Nanobody substitutions against a plasmid stabilization protein

The target is a plasmid stabilization system protein from Sphingobacteriaceae, or possibly one domain of it. The binding site combines a helical surface with a neighbouring patch of strand near the N-terminus.

Target sequence: MYNIRFHPAAETEYLEAYQWYEERLEGLGQRFSHAVEKQISLISKKPEQYQLKKRDCRESKVEVFPYIIVFKMYPERNEILITAIFHTSRKPVKKFRK

Starting nanobody (VHH): DVQLVESGGGLVQPGGSLRLSCAASGFVFGIYSMSWFRQAPGKEREFIGAIRSSDGSTYYADSEKGRFTISRDNSKNTLYLQMNSLRPEDTAVYYCAAELVFNSVGEEYYRYWGQGTLVTVSS

Modelled complex:
Amino acid sequence: MYNIRFHPAAETEYLEAYQWYEERLEGLGQRFSHAVEKQISLISKKPEQYQLKKRDCRESKVEVFPYIIVFKMYPERNEILITAIFHTSRKPVKKFRK
Amino acid sequence: DVQLVESGGGLVQPGGSLRLSCAASGFVFGIYSMSWFRQAPGKEREFIGAIRSSDGSTYYADSEKGRFTISRDNSKNTLYLQMNSLRPEDTAVYYCAAELVFNSVGEEYYRYWGQGTLVTVSS
Repeated sequence: MYNIRFHPAAETEYLEAYQWYEERLEGLGQRFSHAVEKQISLISKKPEQYQLKKRDCRESKVEVFPYIIVFKMYPERNEILITAIFHTSRKPVKKFRK
Repeated sequence: DVQLVESGGGLVQPGGSLRLSCAASGFVFGIYSMSWFRQAPGKEREFIGAIRSSDGSTYYADSEKGRFTISRDNSKNTLYLQMNSLRPEDTAVYYCAAELVFNSVGEEYYRYWGQGTLVTVSS
């Protein structure tokens, strides 16, 4: 099982998404965070099963919500870097960070 | 500014119980997983356990043979550590820490830390 680290930009995206949902309906942010944590747990167990994309990134969909988790593997450190919590309606060119 | 402030430490006899609190402010508490660490004199800081933000599930280090219980109250922005059957080797400074998603016991993965509260277990 891999250790998880967040890129600062991904942290900001996650916090903004959480707050946006919570402002719409009390408790909806918590449902969003539950879906994200569930998916990160799946990623941490078998990250290699997710298809490699550009810039050594991989992606996994968040269940129910229109978000994708973008991440990189660092097997030598037993580490995964979450590089984005990306809303599917945004321009794809912003998805993969260097 | 983010603040984590531990309280509830003190002197307790072996076999006794103590409940520590960690009051959080300056961030959205409900999105953060919270962890407890401790550091005994002359030793490295060690992970005790964590409680996840999303569903309240807990994870404990193998060394904690079921004597400690972690809980949280999101309405009060507070994390708790209930310690039972305390032993002299539990003497340490106890710290709370926060990260967005719990998946590591390494202290380098935690962004926010409290100042610590001293627990002394002595006959």

Numbering is sequential along each chain, with no antibody scheme. All structures here are models, and every effect on binding comes from a computed assessment of the interface rather than a measurement.

In the starting model, CDR1 rests V28 and I31 on a helical patch of target Y14, L15, Y18 and Q19. Binder S33, S53 and S54 hydrogen bond to target E37. CDR3 puts L100 and V101 against target F6, reaches the strand region with N103, S104 and Y109, and pairs R111 with target E11. This design is the first lead, and each mutant is built on and compared with the current lead.

R111->Q, in CDR3, lowers the predicted affinity. The arginine forms a salt bridge with target E11, whereas glutamine makes a neutral hydrogen bond to it. Since the side chain still reaches its partner, the loss of positive charge is the likely cost.

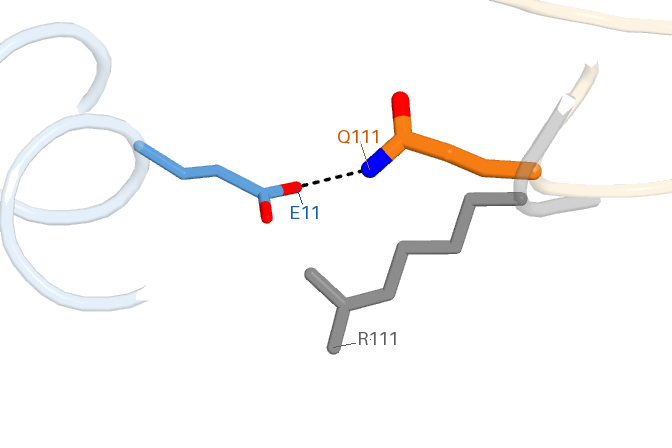
R111->Q beside target E11, with the old side chain in gray, the new one in orange and the target in blue. Dashes in these pictures mark polar contacts in a single prediction; the text goes by what most predictions agree on, which may be fewer bonds.

S53->Y + Y109->H scores below the current lead. In CDR2, position 53 trades its hydrogen bond to target E37 for one to Y18, and leans on target Y18 and Q30. In CDR3, histidine retains contact with target N3 but gives up the tyrosine's hold on R5 and E79. Other contacts rearrange too, so the loss cannot be assigned to either substitution.

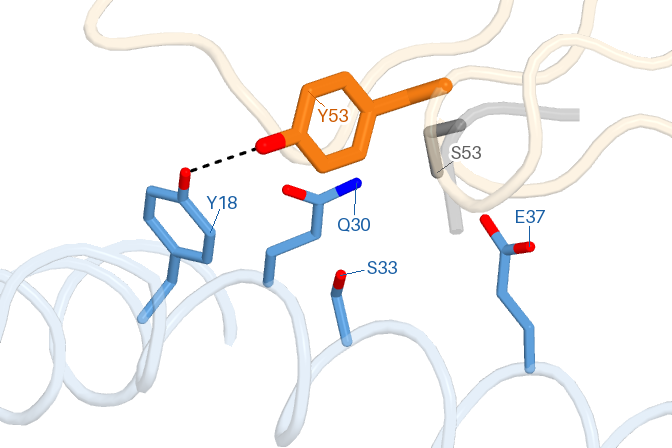
S53->Y with target Y18, Q30, S33 and E37.

With L100->N + R111->N, both in CDR3, the modelled interaction gets much weaker. The leucine normally sits against target F6, E11 and Y14, and the arginine pairs with E11. The mutant cannot be placed reliably, so its contacts are unknown, but short polar amides are plausibly poor replacements for both a hydrophobic side chain and a long cation.

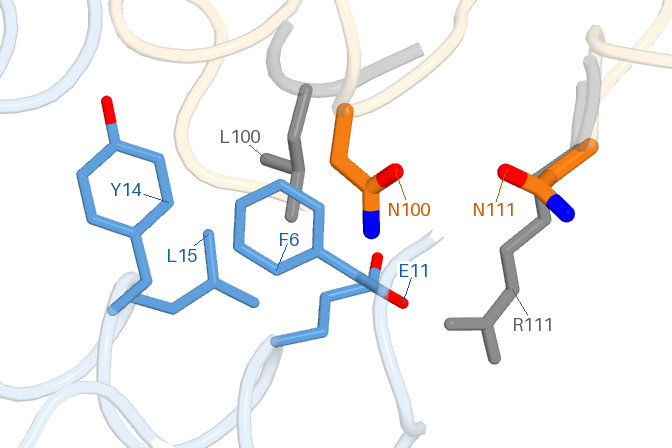
L100->N + R111->N with target F6, E11, Y14 and L15.

Predicted affinity is far lower for S54->T + N103->D. In the current lead, S54 of CDR2 fits against target H34 and hydrogen bonds to E37, while N103 of CDR3 bonds to the backbone of target Y2. No dependable pose emerges. Threonine's methyl group could crowd its site, and aspartate lacks the hydrogen bond donor of asparagine's amide; either may contribute.

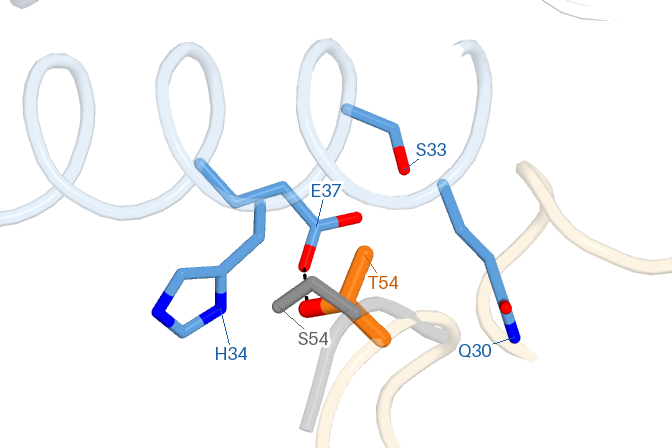
S54->T among target Q30, S33, H34 and E37.

Y32->N + V101->T scores far below the current lead. Y32 in CDR1 only grazes target L15, but V101 in CDR3 nestles among target F6, E37 and I40. Threonine has valine's shape with a hydroxyl replacing a methyl, which would suit this largely nonpolar spot poorly. That remains an inference, since the pose is uncertain and the tyrosine also goes.

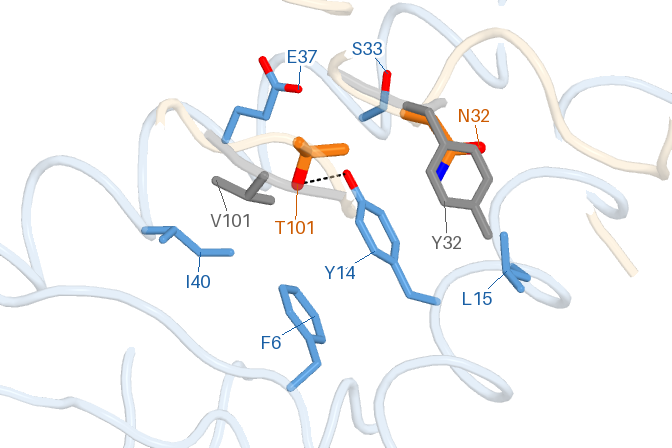
Y32->N + V101->T with target F6, Y14, L15, S33, E37 and I40.

S53->V + R111->F makes the modelled interaction much weaker. The original side chains give polar partners to target E37 and E11, respectively, and neither replacement can hydrogen bond to a carboxylate. Leaving those acids less well satisfied is a reasonable explanation, though the mutant's placement is too doubtful to read contacts from.

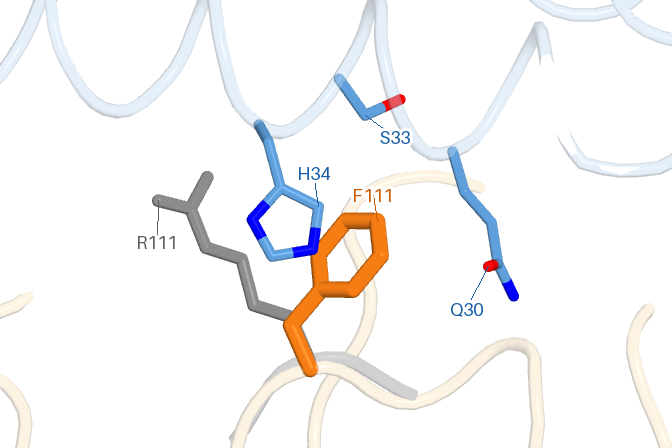
R111->F with target Q30, S33 and H34, the old binder superimposed on the new pose.

For L100->K + N103->H, predicted affinity is much lower. Lysine brings a charge to where leucine lay against target F6 and Y14, and histidine puts a ring where an amide met the backbone of target Y2. Both could disturb the seating of CDR3, but the model settles on no trustworthy arrangement.

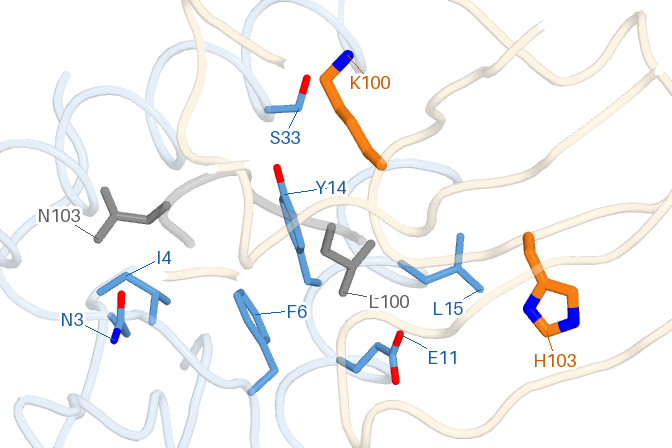
L100->K + N103->H with target residues including N3, I4, F6, E11 and Y14.

V28->P + S104->T scores about level with the current lead. In CDR1, proline keeps contact with target Y18 and exchanges Q19 for L15. In CDR3, threonine preserves serine's hydrogen bond to target N3. Each seems able to do its predecessor's job, but the pair is not carried forward.

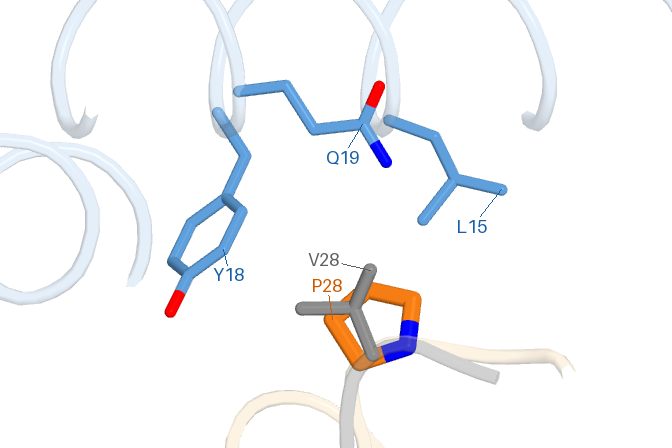
V28->P beside target L15, Y18 and Q19.

G106->D + E108->N, in CDR3, gives a higher predicted affinity and becomes the current lead. Position 106 has no lasting target contact before or after, and 108 only brushes target R5 in either form. Elsewhere, binder Y32 gains a hydrogen bond to target E11, and binder Y109 now meets target I4. The substituted residues' own contacts do not explain the gain; a change in how the loop sits might.

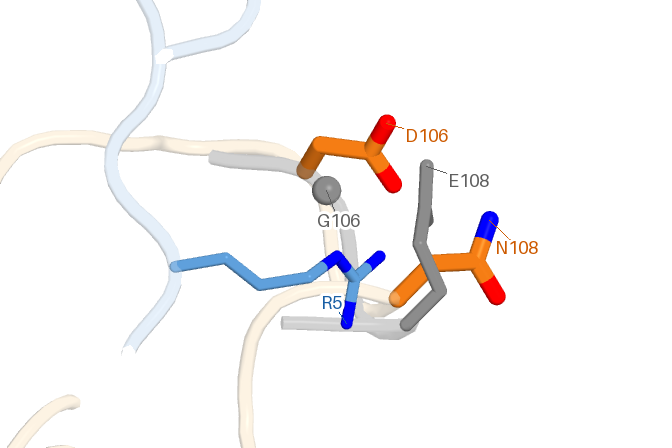
G106->D + E108->N near target R5.

The modelled interaction gets weaker with S104->N + R111->Y. Asparagine keeps the hydrogen bond to target N3 and adds some packing there, while tyrosine merely skims target F6 and E11. The missing salt bridge is the likelier cause, given that glutamine alone at 111 also lowers predicted affinity.

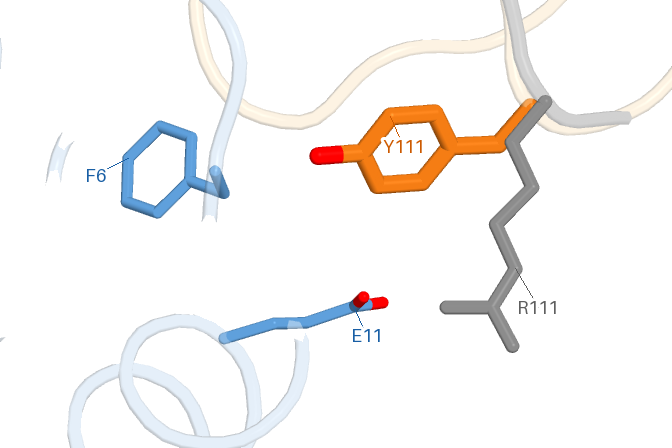
R111->Y beside target F6 and E11.

G30->N, in CDR1, leaves predicted affinity essentially unchanged. Glycine hardly reaches target Y18, and asparagine hydrogen bonds to it, but binder V28 loses contact with target Q19. The new bond brings no clear net benefit, and the current lead stays.

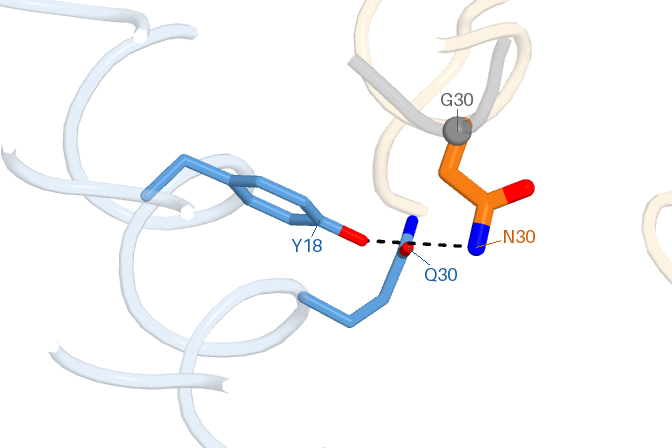
G30->N with target Y18 and Q30.

G30->N + S104->T scores above the current lead, and both substitutions are kept. Binder N30 now lies against target Y18 as well as bonding to it, and T104 adds packing to its hydrogen bond with target N3. Nearby, binder V28 moves from target Q19 to L15, and binder I31 leaves target Y14. Since G30->N alone is neutral, threonine appears to tip the balance, though it may need this background: alongside V28->P in the starting design it gives no gain.

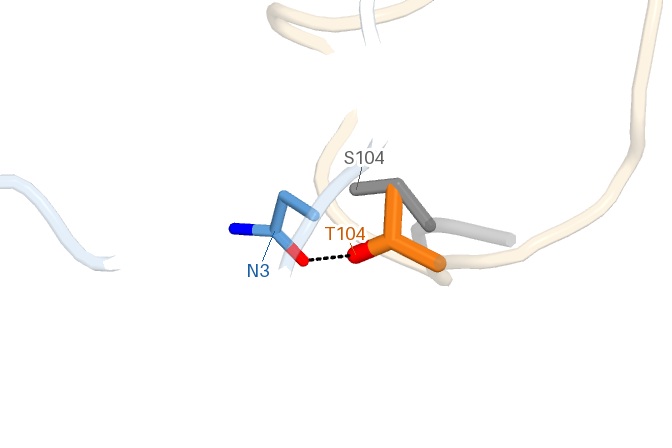
S104->T beside target N3.

S53->I + Y112->V lowers predicted affinity sharply. Serine's hydrogen bond to target E37 disappears, as does the faint contact between CDR3's Y112 and target E11, and neither new side chain finds a steady partner. The binder shifts, with S54 losing its packing on target H34 and its side-chain bond to E37. Every replacement of S53 so far accompanies a loss, suggesting that its small hydroxyl matters, although none is tested alone.

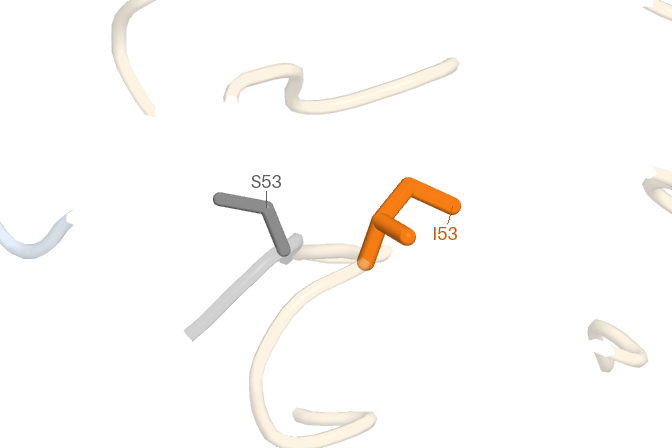
S53->I with the old binder superimposed on the new pose and no target residue near enough to draw.

S54->D weakens the modelled interaction. Serine hydrogen bonds to target E37, whereas aspartate puts a negative charge beside that carboxylate. It gains a bond to target H34, and binder R52 forms a salt bridge with E37, but binder D55 and T104 lose their packing on target H34 and N3, respectively. Repulsion and the lost serine bond probably outweigh the additions.

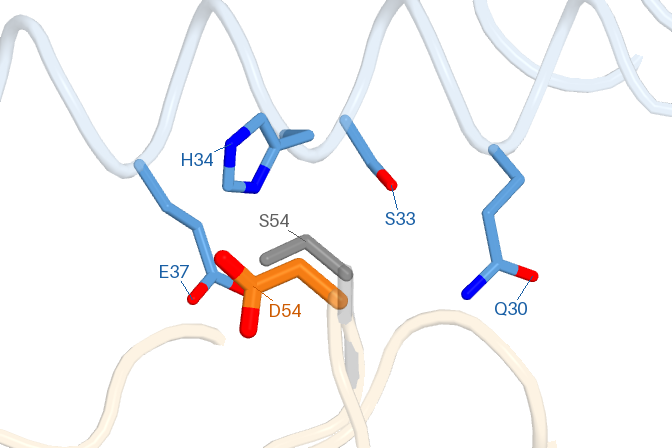
S54->D among target Q30, S33, H34 and E37.

With I31->V, in CDR1, the mutant scores about the same as the current lead and is not kept. Valine holds on to target L15 and Y18 and also meets Y14, while binder V28 loses target L15. This patch seems to accept either branched hydrophobic residue.

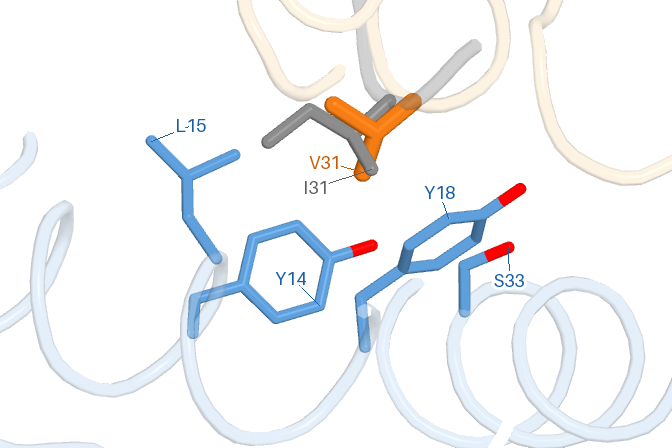
I31->V with target Y14, L15, Y18 and S33.

D55->L + N103->T scores below the current lead. Leucine in CDR2 rests on target H34, as aspartate does. The clearer change is at 103, where asparagine by now bonds to the backbone of target Y2 and I4 and lies against N3 and I4. Threonine retains only the packing on I4. Those lost backbone bonds are the likely cause, though the pair does not isolate them.

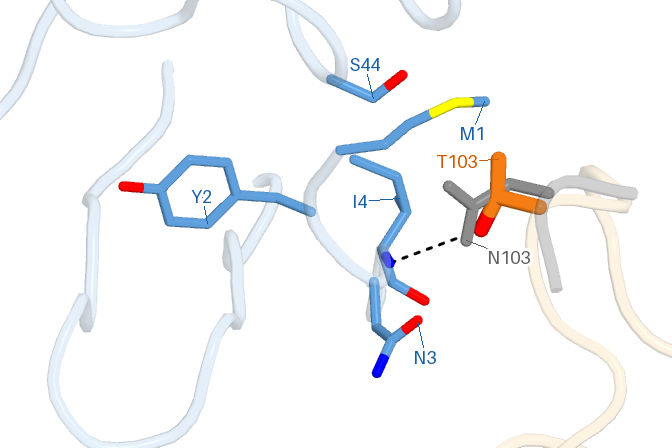
N103->T with target M1, Y2, N3, I4 and S44.

E99->I, in CDR3, makes the modelled interaction stronger and is carried forward. Neither side chain is in steady contact with the target. Binder I31 regains target Y14 while binder T104 loses its packing on target N3, so the contacts offer no clear explanation. Removing a negative charge may help at a site containing target E11 and E37, or isoleucine may support the loop internally.

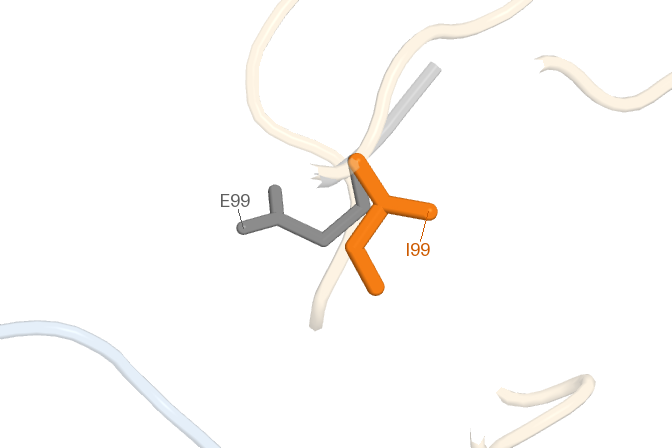
E99->I, with no target residue near enough to draw.

The best design overall is G30->N + E99->I + S104->T + G106->D + E108->N. It scores far above the starting nanobody, and its interface is predicted with confidence.

Final sequence: DVQLVESGGGLVQPGGSLRLSCAASGFVFNIYSMSWFRQAPGKEREFIGAIRSSDGSTYYADSEKGRFTISRDNSKNTLYLQMNSLRPEDTAVYYCAAILVFNTVDENYYRYWGQGTLVTVSS

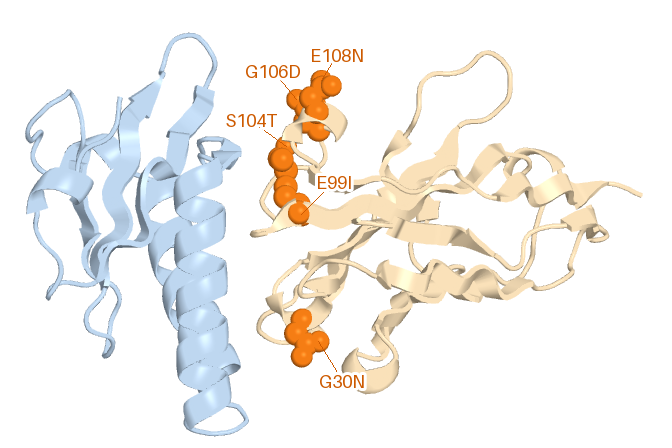
The whole final complex, with the target in pale blue, the binder in pale orange and side chains that differ from the start as orange spheres.

Against this target, the predictions favor compact hydrophobic side chains on the nonpolar patches. Binder V28 and I31 together cover target Y14, L15 and Y18, with some tolerance for similar residues. Binder L100 and V101 gather around target F6, and all the paired substitutions that make either one polar score far lower. Along the strand region, the models favor an amide at binder 103 for the backbone of target Y2 and I4, a small hydroxyl-bearing residue at 104, and tyrosine at 109 reaching target R5 and E79, though this evidence also comes from pairs.

The target's glutamates are best served, in these predictions, by a positive arginine at binder 111 for E11 and by serines at binder 53 and 54 for E37. The things to avoid are losing the charge at 111, placing an acid at 54 and, less certainly, adding bulk at 53. With those anchors intact, the predicted gains come from their surroundings: asparagine at binder 30 together with threonine at 104, and CDR3 substitutions that scarcely meet the target at all.